The starting design is a 90-residue minibinder that lays two helices, and the loop between them, against a nitrile hydratase beta subunit domain-containing protein from Delftia.

Target: MPAMPIDPTHPKHTVHQRVVAGFAGHWKAHGDKYPQRFRLPPEELYHLDHVMHKGEHPGTMWGVPLDADPNTRGEMIAIDGTVVSIAPADPAPAA

Starting binder: MKKKRKMTKKEYKEFFDSFKSDGKSFIDDIADGNLDMDLEESKRFLVSMYENEYEKAKLKFDGIDEKEMEKQYKKIMKILIKKYKKEFGQ

The binder's first helix leans on target Trp62 and His16, while its loop reaches target Gln17, Val20 and Trp27. From the second helix, Phe45 nestles among the target's Phe23, Trp27, Tyr34 and Trp62, and Arg44 forms a salt bridge with target Asp32.

Every structure and binding outcome here comes from prediction, and none has been measured. Each step mutates the template, meaning the best design so far. Mutated residues always belong to the binder.

## Step 1: Positions 25 and 46

Do Ser25→Gln and Leu46→Ile improve binding?

Result: Yes, predicted binding goes up. In the first helix, Gln25 keeps serine's hydrogen bond to target Trp62 and also packs against it, plausibly thanks to its longer side chain. Position 46 makes no lasting contact either way. Both mutations enter the template.

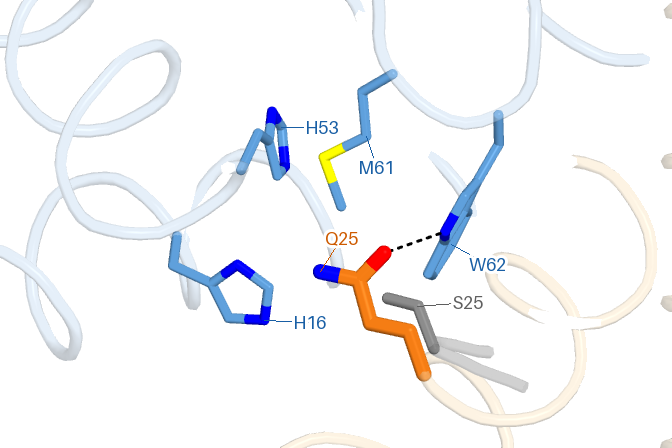
Ser25→Gln, old side chain in gray and new in orange, with target His16, His53, Met61 and Trp62 in blue. These views use one predicted model apiece and draw its polar contacts as dashes; the text goes by what most predictions agree on, which may be fewer bonds.

## Step 2: Positions 41 and 45

Do Glu41→Thr and Phe45→Glu weaken binding?

Result: Yes, the model says they do. Glu45 loses the packing against target Phe23, Tyr34 and Trp62 and brings a negative charge close to target Asp32, a likely source of repulsion. Thr41 gives up only a glancing contact with target Trp27.

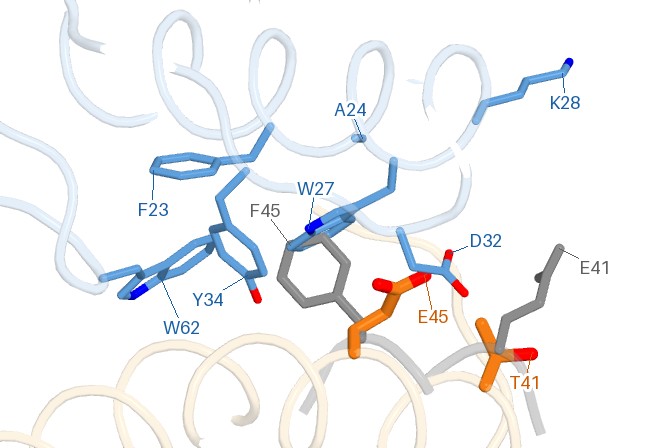
Phe45→Glu and Glu41→Thr with target Phe23, Trp27, Asp32, Tyr34 and Trp62.

## Step 3: Positions 22 and 34

What do Asp22→Leu and Asn34→Gln do to the strength of the complex?

Result: They are predicted to weaken it greatly. Leu22 spreads from target Trp62 onto His57 and Gly63, but in the loop, Gln34 drops asparagine's hydrogen bond to target Gln17. The whole binder shifts, and either mutation could be responsible.

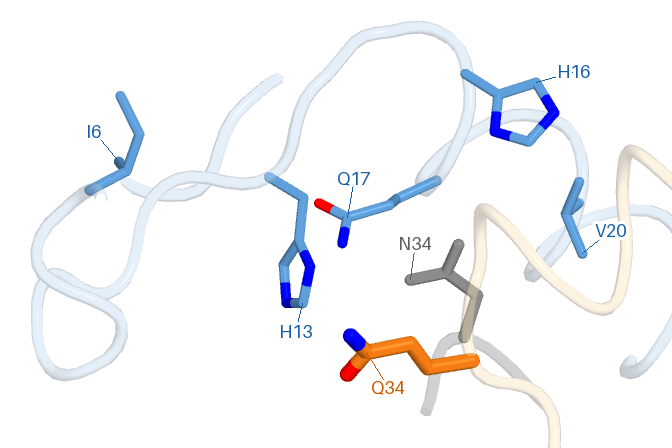
Asn34→Gln with target His13, His16, Gln17 and Val20.

## Step 4: Positions 22, 44 and 49

Is the variant with Asp22→Ile, Arg44→Val and Met49→Tyr a stronger binder?

Result: No, it is predicted to be far weaker. The model cannot place it reliably, so its new contacts are unknown. Valine cannot form the salt bridge to target Asp32, and tyrosine may crowd the spot where methionine lay against target Tyr34 and Trp62.

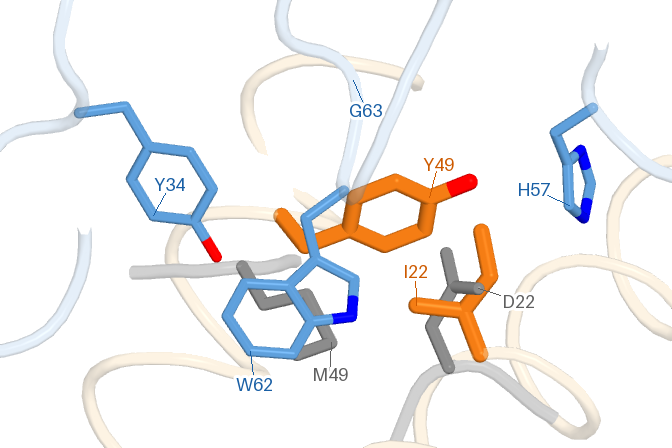
Met49→Tyr and Asp22→Ile with target Tyr34, His57, Trp62 and Gly63.

## Step 5: Positions 33 and 53

How does the variant with Gly33→Ala and Glu53→Lys compare with the template?

Result: Its modelled binding is much weaker. Ala33 picks up target Val20 and Lys53 only grazes target Gly63, but the binder moves and Asn34 loses its hydrogen bond to target Gln17. The loop may need glycine's backbone freedom, though the charge reversal could also matter.

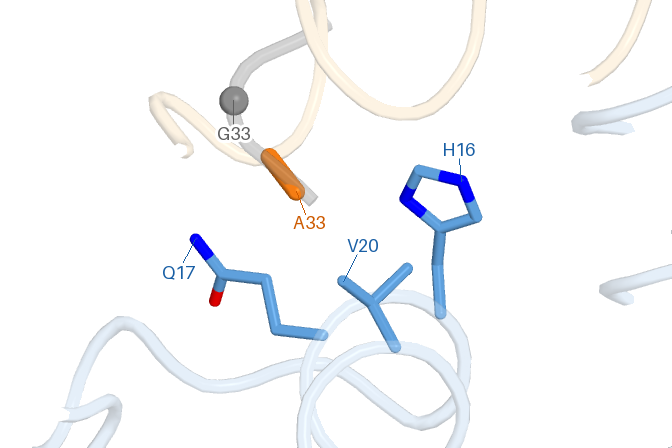
Gly33→Ala with target His16, Gln17 and Val20, the old binder laid onto the new pose.

## Step 6: Positions 35 and 45

Do Leu35→Trp and Phe45→Trp tighten binding?

Result: No, predicted binding falls sharply. No trustworthy pose emerges. Leu35 rested on target Val20 and Phe45 was already surrounded by aromatic rings, so tryptophan may be too bulky at one site or both.

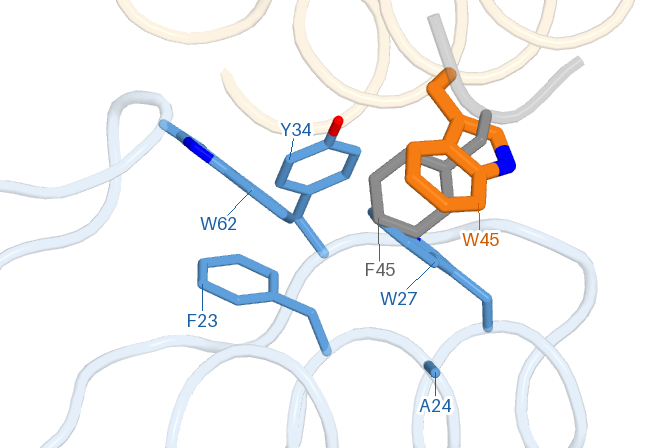
Phe45→Trp with target Phe23, Trp27, Tyr34 and Trp62.

## Step 7: Positions 22 and 37

Do Asp22→Asn and Met37→Phe weaken binding?

Result: Yes, computed binding drops. Asn22 adds a hydrogen bond to target His57, and the loop's Phe37 extends from target Ala24 and Trp27 to Lys28. The cost may lie in the second helix, where Ser48 loses its hydrogen bonds to target Trp27 and the Asp32 backbone.

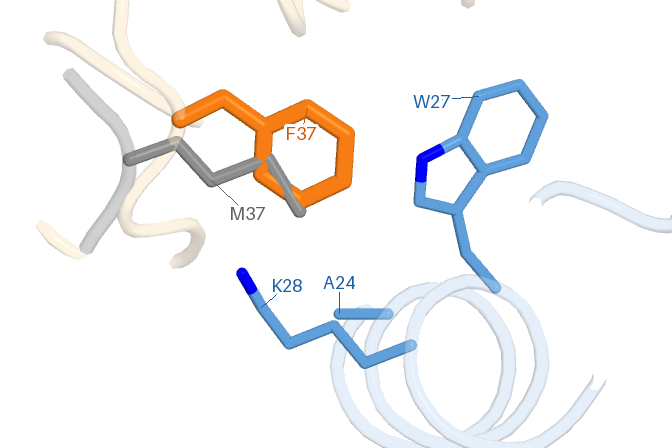
Met37→Phe with target Ala24, Trp27 and Lys28.

## Step 8: Positions 26 and 45

What do Phe26→Leu and Phe45→Tyr do to the complex?

Result: They weaken it in the prediction. Leu26 still meets target Trp62, but Tyr45 packs on target Trp27 and Asp32, leaving Phe23 and Trp62, and the binder shifts. The added hydroxyl may fit poorly in the nonpolar pocket.

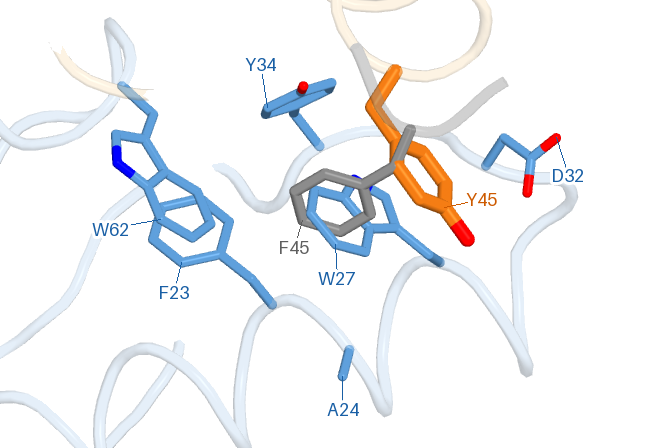
Phe45→Tyr with target Phe23, Trp27, Asp32, Tyr34 and Trp62.

## Step 9: Positions 44 and 53

Is the variant with Arg44→Ile and Glu53→His a stronger binder?

Result: No, it is expected to be weaker. Ile44 keeps the packing on target Trp27 but has no charge to pair with Asp32, while His53 settles against target Gly63. Binder Ser48 again loses its hydrogen bonds, which may contribute.

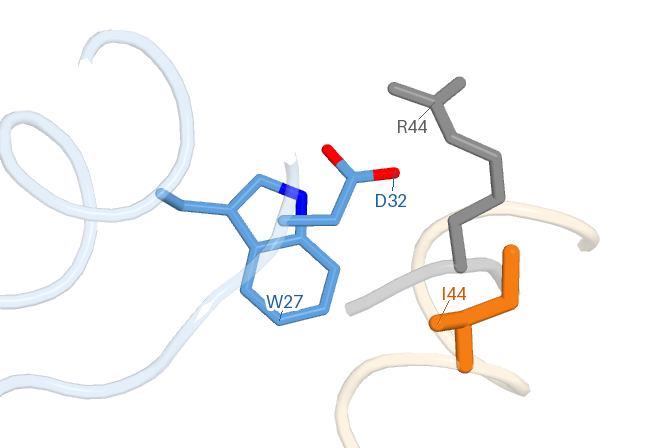
Arg44→Ile with target Trp27 and Asp32.

## Step 10: Positions 46 and 59

How does the variant with Ile46→Phe and Leu59→Gly compare with the template?

Result: It is predicted to bind more weakly. Neither position holds a contact with the target, before or after, so the interface explains little. Glycine tends to destabilize helices, and either mutation could disturb the binder's own packing.

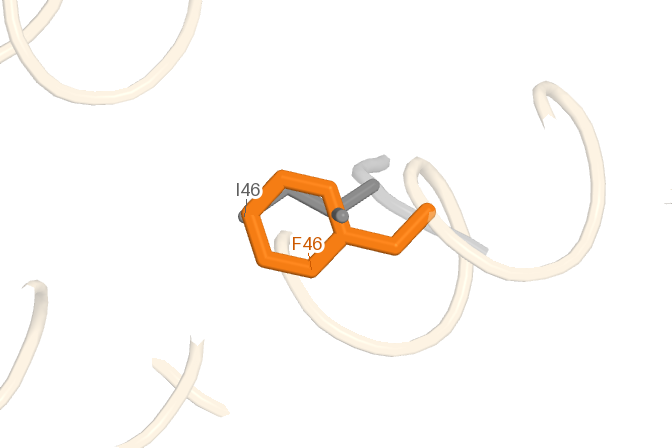
Ile46→Phe, with no target residue close enough to draw.

## Step 11: Positions 34, 44 and 45

Do Asn34→Ile, Arg44→Lys and Phe45→Ile improve binding?

Result: No, predicted binding stays about the same. Ile34 trades a hydrogen bond for packing on target His16, Gln17 and Val20. Lys44 only brushes target Asp32, and Ile45 keeps target Trp27 but loses Phe23 and Trp62. Gains in the loop may offset these losses, so neither the salt bridge nor the ring looks indispensable. The template is unchanged.

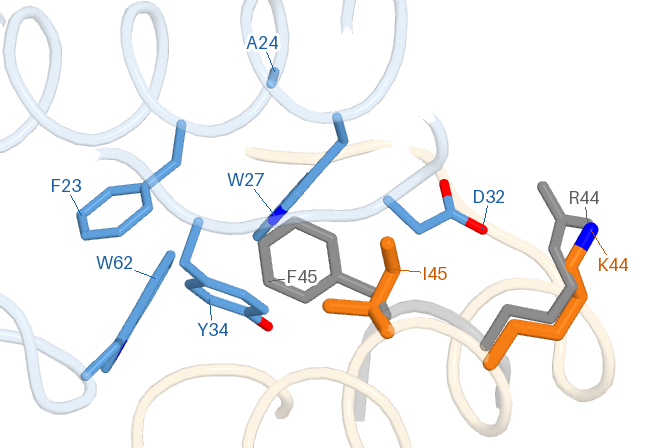
Phe45→Ile and Arg44→Lys with target Phe23, Trp27, Asp32, Tyr34 and Trp62.

## Step 12: Positions 18 and 56

Do Ser18→Arg and Lys56→Leu weaken binding?

Result: No, they are predicted to strengthen it. Arg18 reaches from the first helix to hydrogen-bond with target Thr60, where serine made no lasting contact. In the second helix, Leu56 gives up lysine's hydrogen bond to the target Gly63 backbone but packs on both Thr60 and Gly63. Either could help grip this target loop, and both are carried forward.

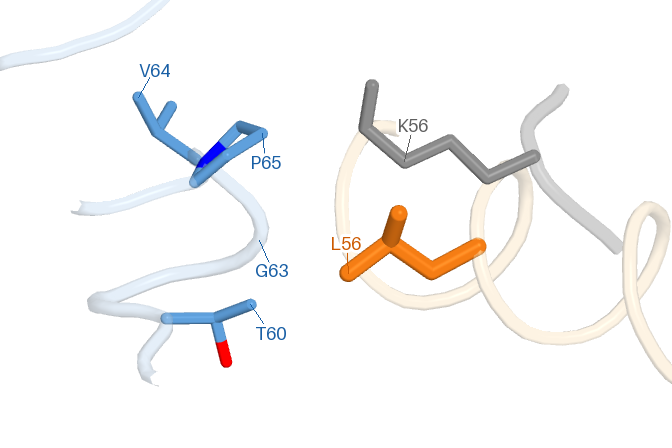
Lys56→Leu with target Thr60, Gly63, Val64 and Pro65.

## Step 13: Positions 49 and 53

What do Met49→Leu and Glu53→Gly do to the complex?

Result: They weaken the modelled complex. Leu49 preserves methionine's contacts with target Tyr34 and Trp62. Gly53 loses the packing that glutamate makes on target Trp62 in this template and may loosen the helix, making it the likelier cause.

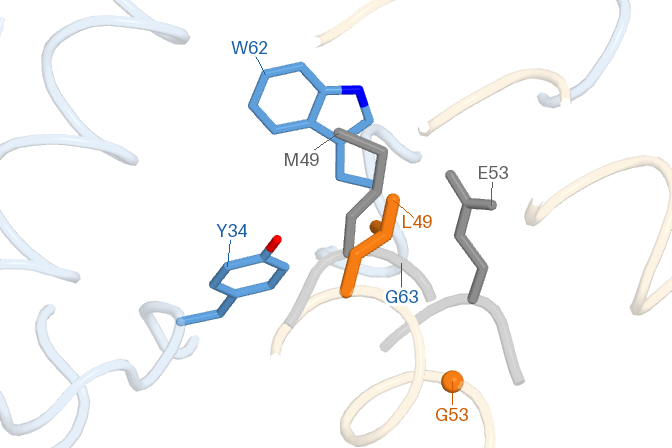
Met49→Leu and Glu53→Gly with target Tyr34, Trp62 and Gly63.

## Step 14: Positions 35, 45 and 53

Is the variant with Leu35→Val, Phe45→Tyr and Glu53→Ile a stronger binder?

Result: No, it is computed to be much weaker. Val35 keeps target Val20 and adds Trp62, while Ile53 loses Trp62. As in step 8, Tyr45 leaves target Phe23 for Asp32 and the binder shifts. That repetition casts suspicion on tyrosine without isolating it.

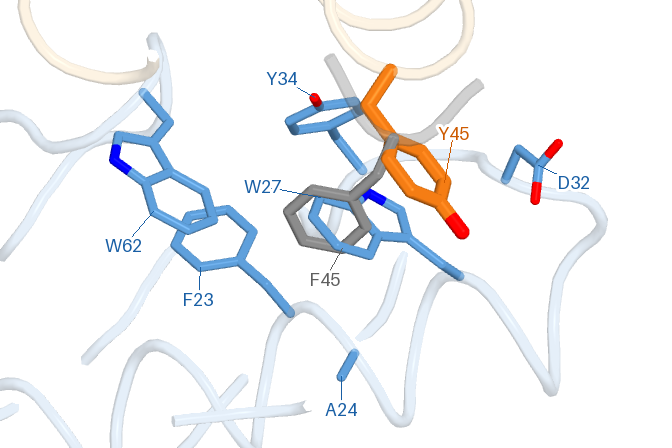
Phe45→Tyr with target Phe23, Trp27, Asp32, Tyr34 and Trp62.

## Step 15: Positions 3, 21 and 26

How does the variant with Lys3→Asn, Ser21→Lys and Phe26→Val compare with the template?

Result: It is predicted to bind more tightly. Lys21 forms a salt bridge with target Glu56, a plausible gain over a serine that had no steady partner. The smaller Val26 still packs on target Trp62, and position 3 stays off the interface. All three join the template.

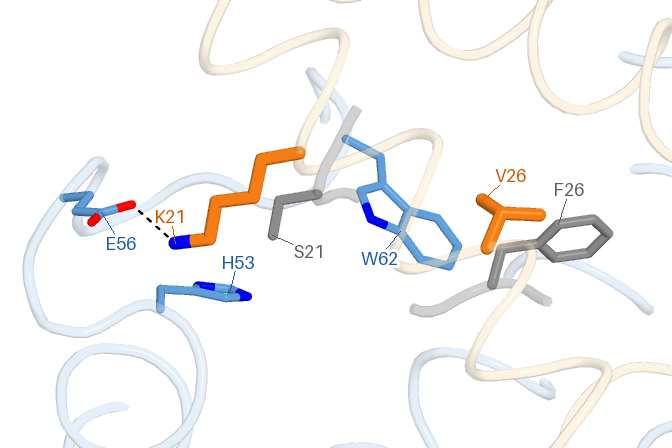
Phe26→Val and Ser21→Lys with target His53, Glu56 and Trp62.

## Step 16: Positions 37, 73 and 81

Do Met37→Phe, Tyr73→Met and Ile81→Val improve binding?

Result: No, computed binding hardly changes. Phe37 keeps target Trp27 and adds Lys28, while the other two sit in the third helix, clear of the target. Phe37 thus seems tolerable, hinting that Asn22 was the trouble in step 7. None is kept.

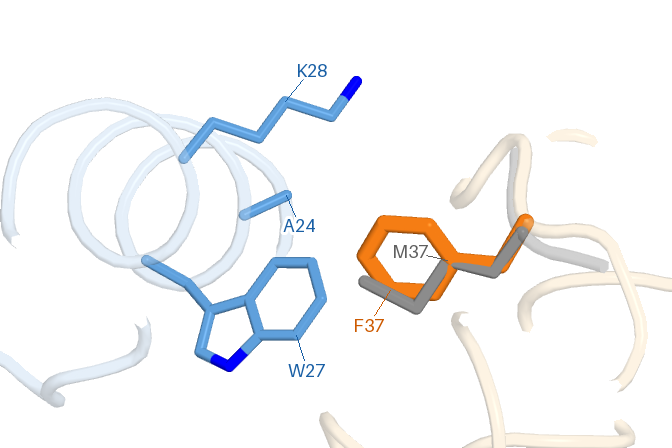
Met37→Phe with target Ala24, Trp27 and Lys28.

## Step 17: Positions 29, 56 and 72

Do Asp29→Glu, Leu56→Lys and Gln72→Glu weaken binding?

Result: Yes, according to the prediction. Glu29 keeps the hydrogen bond to target His16 and packs more widely, and position 72 stays off the interface. Lys56 regains its hydrogen bond to the target Gly63 backbone, but nearby binder residues Asn52 and Glu53 lose their packing. Together with step 12, this suggests that leucine suits position 56 better.

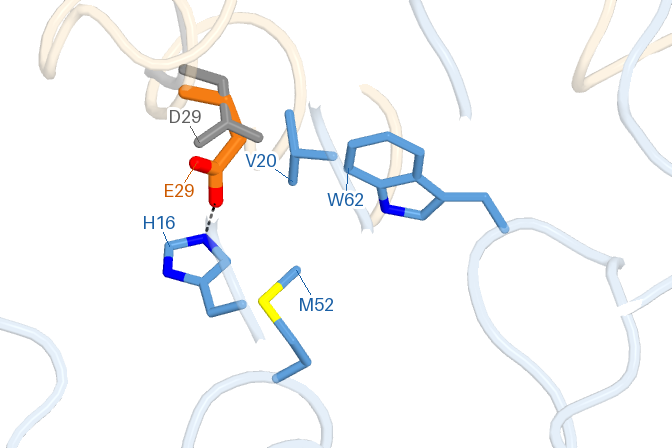
Asp29→Glu with target His16, Val20, Met52 and Trp62.

## Step 18: Positions 49 and 52

What do Met49→Val and Asn52→Leu do to the complex?

Result: They weaken it greatly in the model. The shorter Val49 keeps target Trp62 but loses Tyr34, and Leu52 trades target Gly63 for Trp62. Binder Ser48 also loses its hydrogen bond to the target Asp32 backbone. Valine's short, branched side chain may fill this spot poorly, though Leu52 could share the blame.

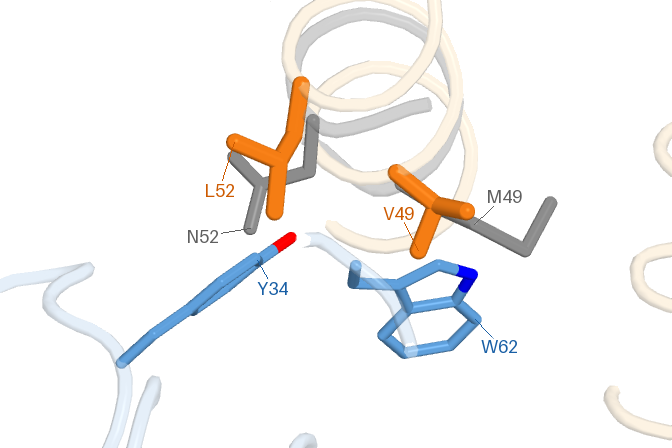
Asn52→Leu and Met49→Val with target Tyr34 and Trp62, the old binder laid onto the new pose.

## What this target wants

The best design is the template from step 15, carrying Lys3→Asn, Ser18→Arg, Ser21→Lys, Ser25→Gln, Phe26→Val, Leu46→Ile and Lys56→Leu. It is predicted to bind far better than the start, with a confidently modelled interface.

Final binder: MKNKRKMTKKEYKEFFDRFKKDGKQVIDDIADGNLDMDLEESKRFIVSMYENEYELAKLKFDGIDEKEMEKQYKKIMKILIKKYKKEFGQ

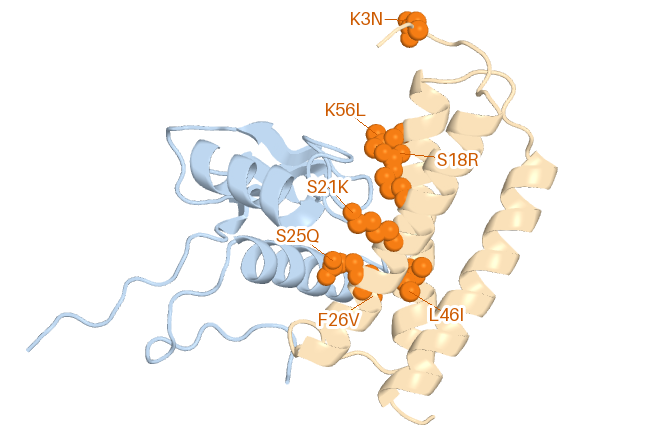
The final complex, target in pale blue and binder in pale orange, with side chains that differ from the start as orange spheres.

Because mutations came in groups, preferences at single positions are inferences. The predictions favor nonpolar side chains of moderate size against the target's hydrophobic face: Phe45 in the aromatic pocket, Met49 on target Tyr34 and Trp62, Val26 on Trp62, Leu35 on Val20, Met37 on Trp27 and Leu56 on Gly63.

Around that core, they favor well-matched polar partners. Lys21 and Arg44 pair with target Glu56 and Asp32, while Asp29, Asn34 and Ser48 hydrogen-bond to target His16, Gln17 and Trp27, respectively. Long polar side chains also suit the first helix, where Arg18 and Gln25 end up packing on target His57 and His16.

The predictions argue against glutamate, tyrosine or tryptophan at binder position 45, added bulk at 35, and glycine in the second helix. They also favor leaving binder Asp22, Leu35, Met49 and Glu53 alone, since every variant that replaced one of them was predicted to bind worse.